User: The target is an N-acetyltransferase domain-containing protein: MLHHTITRLPAEDFHDSVKGLAGLLADVVADGSSLGFLFPFDQDEAAAWWHTRQPAVSDGSLAVWVAHGPGGIVGTVSLALERKPNGRHRAEIVKLMVHRDARGQGLARALLATAEQAAARAGVTLLLLDTVTGSAADHLYLAAGWTRYGIVPGYAVDPAGSPEDCSFHYKQLA
The starting design is a 74-residue minibinder: SKLKREIERLIKAIEDIFKEIKDAEKKKKRFRNILEMYRKAKSEEELEEVAWELRKLLLLVEEQQEAQQRAAAQ

Predicted starting complex, target first:
Amino acid sequence: MLHHTITRLPAEDFHDSVKGLAGLLADVVADGSSLGFLFPFDQDEAAAWWHTRQPAVSDGSLAVWVAHGPGGIVGTVSLALERKPNGRHRAEIVKLMVHRDARGQGLARALLATAEQAAARAGVTLLLLDTVTGSAADHLYLAAGWTRYGIVPGYAVDPAGSPEDCSFHYKQLA
Amino acid sequence: SKLKREIERLIKAIEDIFKEIKDAEKKKKRFRNILEMYRKAKSEEELEEVAWELRKLLLLVEEQQEAQQRAAAQ
């Protein structure tokens, strides 16, 4: 049985949850995860970034799930619906992260499955994401039935500025 | 059309959730506005926008349903 409860974060609770989300994001970035942020990156900067997500959360185009452990939020995933008129059938999985103390328990896979199922119920037919090539996340997506369709050399930099190759994945929903 | 069938599926899913939740008047107003868009839609582009609005609303009402189910289980 999963030790963590995964819940969809309500739009009206999002503002009050930013502190916990920021703590998770700052910790995961400090641990070296390539989530689009560069050092220096502290909890205040993480909170500022999460606050910029409020309009999309409020209108329903960004869905955020959180996993709670004893000390607070220990995992999250977001589903971002595509805004372009010709892409409204697709969405992205973004900001999948699990606190180092909650890893190895299947939580990332459970978060991913939760977001995929919600996307399918909403009528999304195509999911996309990218991640660091060779990372645990890269392997997770393959095991979860995603198709890696390309590797782009030097696509991103890690928080210290070193180049990283990224794997691009898709999953068709039926 | 296939898009119209998807729109009808989304409408039904939202209606079923509204039967189960309370304090949803703002979302019900949003839903009525989307139904008006659907009644007026004449092009595939307009129908895609209807579907888009319904997908967003479905995610929000599912969240409210889940939150109320958790509170009721206390």
How does it sit?

Expert: Mainly on its third helix. Binder W52 lies against target L81, E82 and R88, while L58 and L59 meet target A122, and E63 and R70 reach the target's T7 to P10 stretch. From the first two helices, R9 and R30 hydrogen-bond to the backbones of target R121 and D59, respectively. All structures and binding effects here are a model's presumably reasonable guesses, not measurements.

User: What does A13L+W52Y do to the binder?

Expert: A13, in the first helix, has no steady contact; W52 touches target S61, L81 through R83, and R88. Predicted affinity increases, and this variant becomes the parent for further mutations. L13 grazes target R121, while Y52 gives up target S61 and R83 but hydrogen-bonds to the E82 backbone. That bond may help, though neither mutation is isolated.

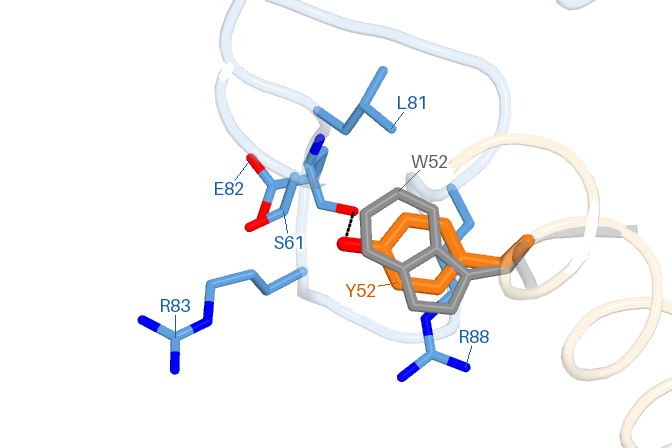
W52Y, with the old side chain gray, the new one orange, and target S61, L81, E82, R83 and R88 blue. Only one of the repeated predictions is pictured each time, with dashes for its possible hydrogen bonds; the text counts only contacts that most of the models share.

User: And K28E?

Expert: K28, in the second helix, makes no lasting target contact. Predicted affinity is about the same, so the parent stays. E28 also sits outside the interface, probably making the charge reversal unimportant.

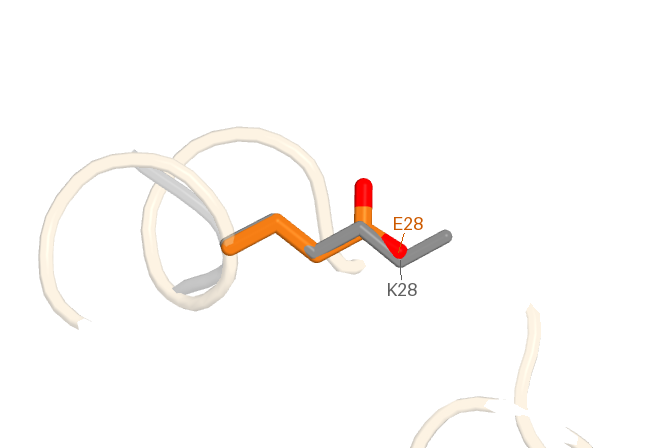
K28E, with no target residue close enough to draw.

User: What about L10A+R30N+Y52Q?

Expert: L10 rests on target A122, R30 forms a salt bridge and backbone bond with target D59, and Y52 covers target L81, E82 and R88. Predicted affinity decreases sharply. No reliable pose emerges; shrinking three contacting side chains may remove too much support.

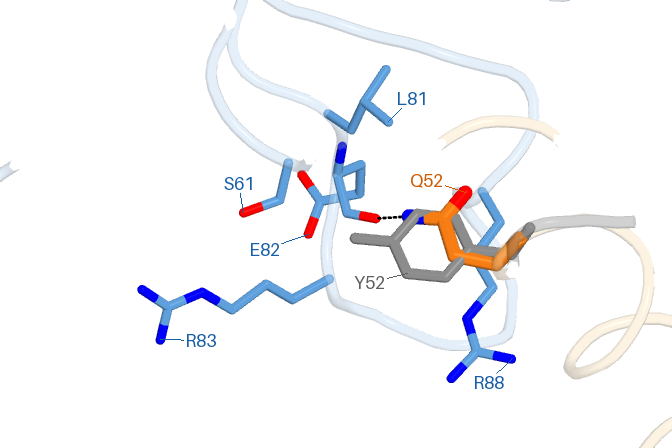
Y52Q beside target S61, L81, E82, R83 and R88.

User: How does E49N+L59P+E63V fare?

Expert: E49 pairs with target R88, L59 touches target R8, L81 and A122, and E63 contacts target R8, P10 and A11. There is a large decrease in predicted affinity, and the binder's placement is uncertain. Proline could disrupt the third helix, but its effect cannot be separated from the others.

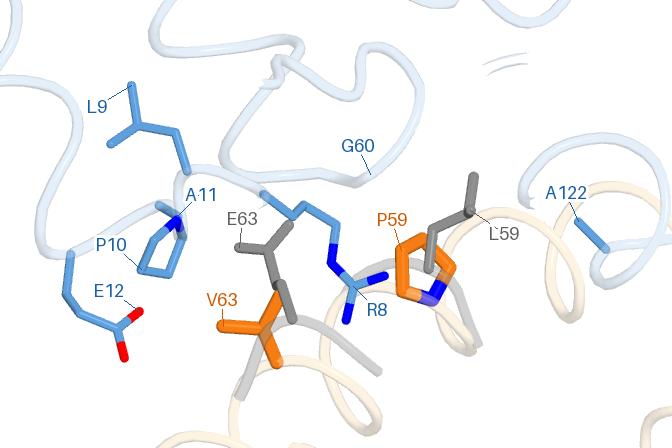
E63V and L59P with target R8 through E12, G60 and A122.

User: What happens with R30K+E63Y?

Expert: R30 holds target D59; E63 pairs with target R8 and bonds to the A11 backbone. Predicted affinity decreases steeply, leaving no trustworthy contacts to inspect. Lysine may not reproduce arginine's hydrogen bonding, or tyrosine may be too bulky.

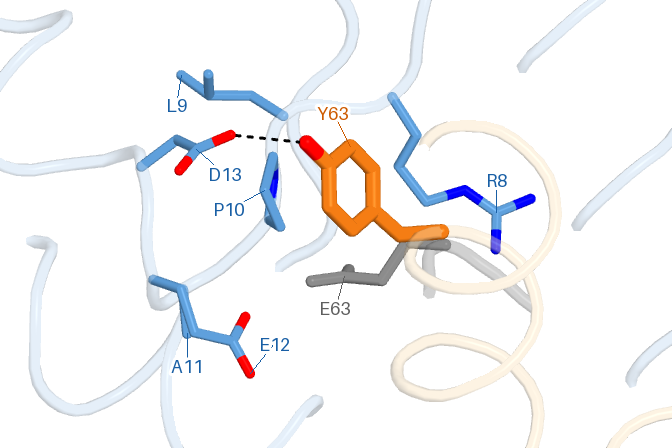
E63Y beside target R8 through D13.

User: And Y52F+R55K?

Expert: Both original residues hydrogen-bond to target backbone, Y52 at E82 and R55 at R88 and A122. Predicted affinity decreases. F52 and K55 still lie against the target, but those bonds disappear, as does binder R30's salt bridge to target D59. The hydroxyl, the guanidinium group or both probably supply something packing alone does not.

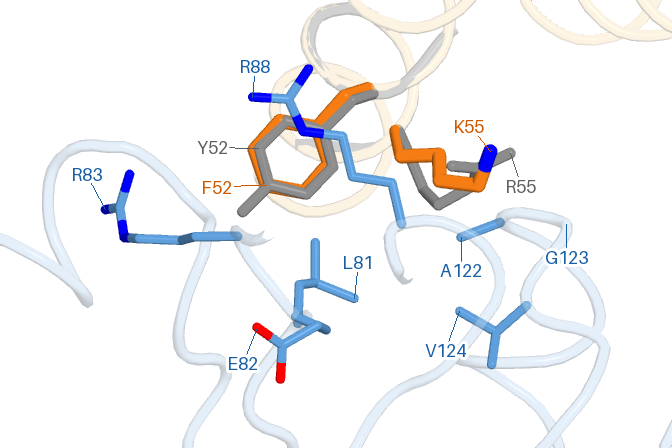
Y52F and R55K with target L81, E82, R88, A122 and G123.

User: What does E45A do?

Expert: E45 lies in the third helix without a steady target partner. Predicted affinity hardly moves, and the parent is kept. A45 has no partner either, although binder E62 gains a salt bridge to target R8.

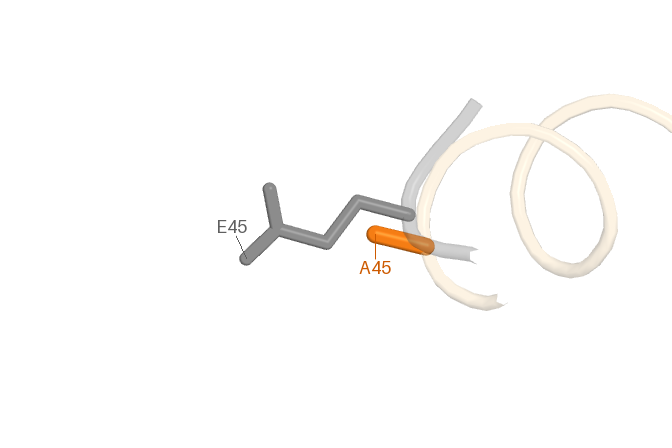
E45A, with no target residue within drawing range.

User: How about R30N+K56S?

Expert: R30 and K56 both form salt bridges with target D59, and K56 also lies along target G60 and S61. This variant greatly decreases predicted affinity. Its pose is unresolved, but short, neutral side chains would plausibly leave that aspartate without either charged partner.

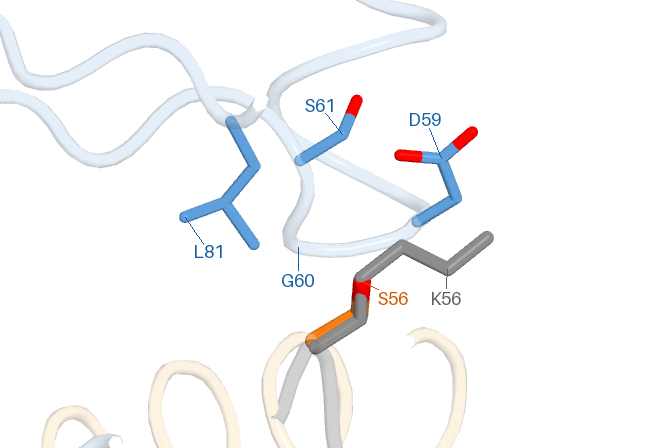
K56S near target D59, G60, S61 and L81.

User: What about E63L?

Expert: E63 touches target R8 and P10, pairs with that arginine and bonds to the target's A11 backbone, though it sits near the like charge of target E12. Predicted affinity decreases sharply, with no dependable placement. Leucine cannot make those polar interactions, and its branched bulk may fit poorly against this loop.

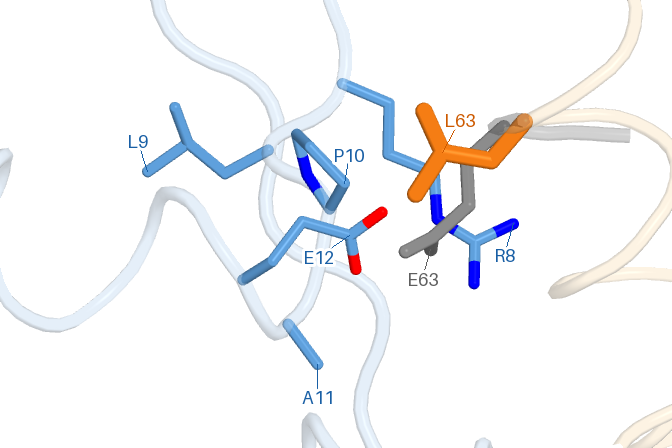
E63L beside target R8 through E12.

User: And R55W+E62S+E63V?

Expert: R55 bonds to target backbone at R88 and A122, while E62 and E63 pair with target R121 and R8, respectively. The decrease in predicted affinity is large. The arrangement is too uncertain to read; lost polar interactions or awkward new shapes could be responsible.

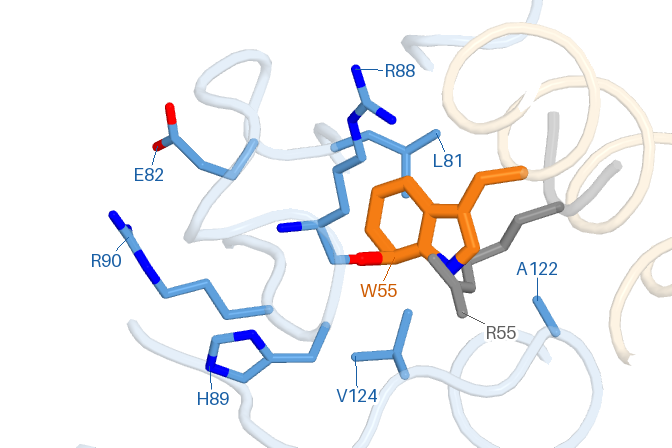
R55W among target L81, E82, R88, A122 and V124.

User: What comes of L60H+R70P?

Expert: L60 leans on target D59 and G60, and R70 on target T7. Predicted affinity decreases greatly, and the binder finds no convincing position. Histidine may pack less well, or proline may distort the end of the helix.

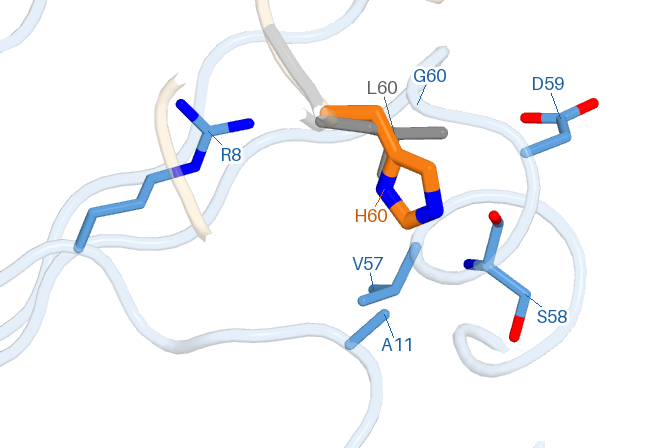
L60H near target R8, A11 and V57 through G60.

User: How does R55N+R70D compare?

Expert: R55 lies over target A122 and G123 and makes its backbone bonds; R70 meets target T7. Predicted affinity shows a steep decrease, without a credible pose. Asparagine may be too short to keep those bonds, though the charge reversal at binder position 70 could also contribute.

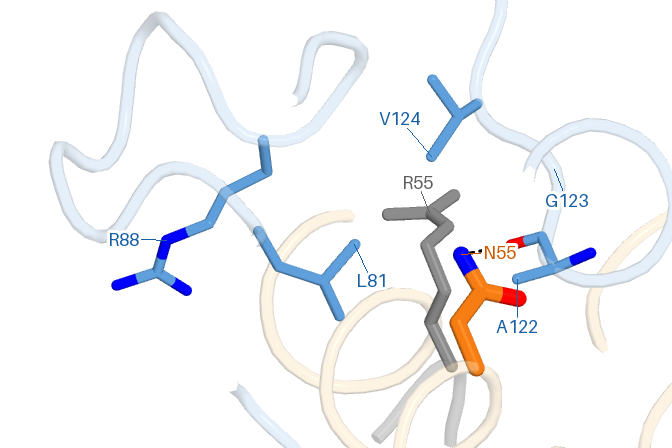
R55N with target L81, R88, A122, G123 and V124.

User: And K4E?

Expert: K4, early in the first helix, has no persistent target contact. Predicted affinity is essentially unchanged. E4 likewise stays clear of the target, which probably explains the indifference.

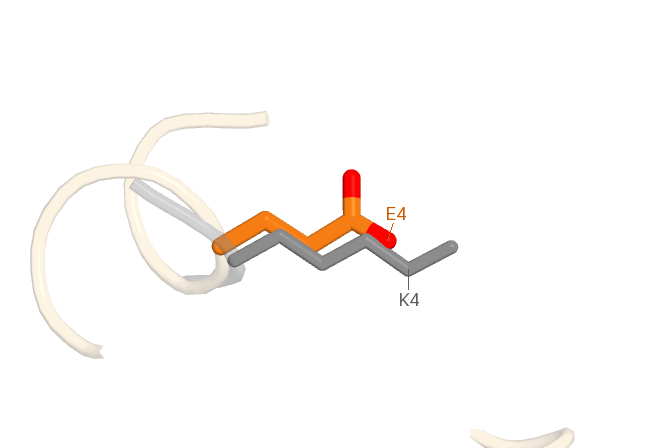
K4E, with no target residue near enough to show.

User: What does L13M do?

Expert: L13 only brushes target R121. Predicted affinity stays level, so leucine is retained. M13 makes the same glancing contact, suggesting this edge position hardly distinguishes the two hydrophobic side chains.

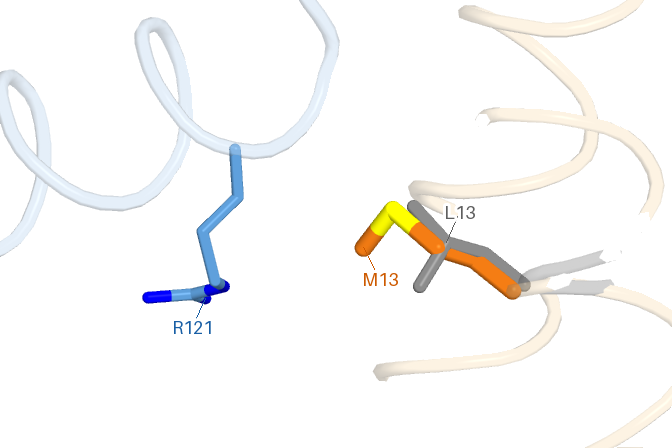
L13M beside target R121.

User: What about E63R?

Expert: E63 contacts target R8, P10 and A11, close to target E12. Here predicted affinity decreases. R63 lies along target R8, L9 and P10 and bonds to the R8 backbone, but the salt bridge and A11 bond are gone. A long, positive side chain may be unwelcome beside the target's arginine.

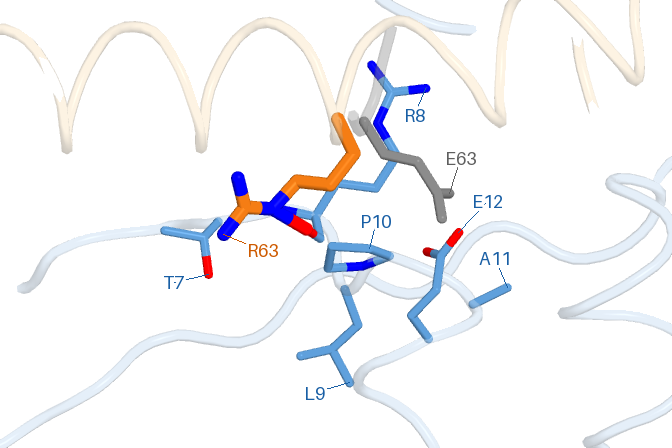
E63R alongside target T7 through E12.

User: How does L3V+K28E+E45A fare?

Expert: In the parent, still A13L+W52Y, none of these residues steadily touches the target. Predicted affinity increases, and all three mutations are carried forward. The replacements make no steady contacts either, but target R8 now forms salt bridges with binder E62 and E66 instead of E63. K28E and E45A are each neutral alone, pointing to L3V in the first helix or to the combination; the contacts do not explain how.

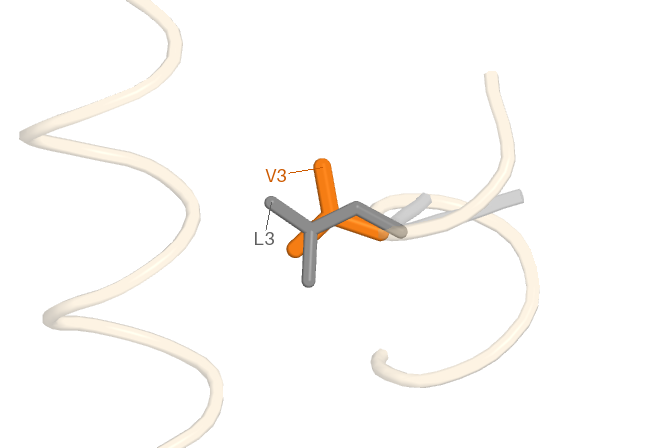
L3V, with no target residue close enough to appear.

User: And E63A?

Expert: In this parent, E63 touches target R8 and P10 and bonds to the A11 backbone, still near target E12. Predicted affinity increases greatly, and the mutation is kept. A63 retains the packing, while binder E62 settles against target R8 and binder A67 against target P10. Alanine probably relieves repulsion from E12 and lets the helix lie closer. Leucine and arginine also remove the negative charge, so small size seems important, although those variants come from the earlier parent, where E63 still pairs with R8.

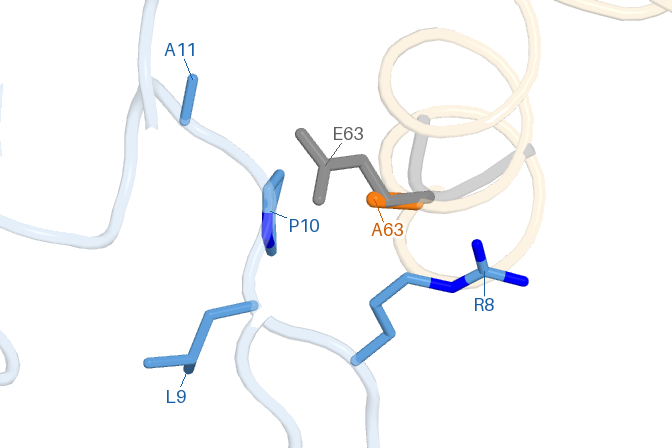
E63A beside target R8, L9, P10 and A11.

User: Which design is best overall?

Expert: L3V+A13L+K28E+E45A+W52Y+E63A, whose predicted affinity is far above the start's and whose interface is confidently modelled: SKVKREIERLIKLIEDIFKEIKDAEKKEKRFRNILEMYRKAKSEAELEEVAYELRKLLLLVEAQQEAQQRAAAQ

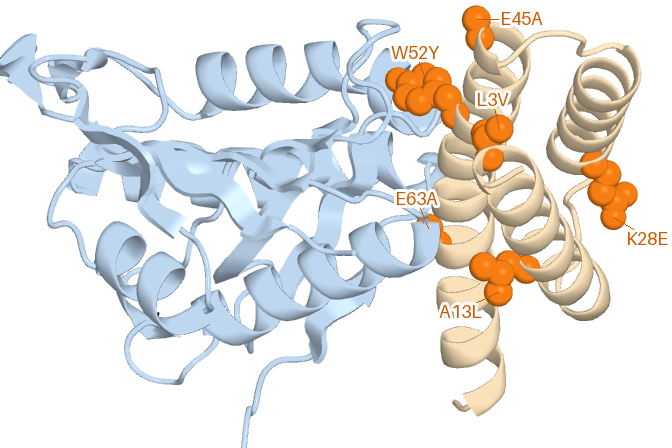
The final complex, with the target pale blue, the binder pale orange and side chains that differ from the start as orange spheres.

User: What does this target want from a binder?

Expert: The predictions favor a continuous third helix with a small residue at binder position 63, against target R8 and P10. Alanine there is the clearest gain from a single mutation. Nearby, binder leucines 10, 58 and 59 cover target A122, with L59 also reaching target L81.

Polar side chains surround that hydrophobic patch. Binder Y52 and R55 combine packing with hydrogen bonds to target backbone. Positive R30 and K56 meet target D59, while acidic E49 meets target R88, E62 meets target R8 and R121, and E66 also meets R8. Support for these positions comes from modelled contacts and combined mutations, so their individual worth is less certain.

The predictions disfavor bulky replacements at binder position 63, proline in the third helix, and stripping away the backbone bonds or the partners of target D59.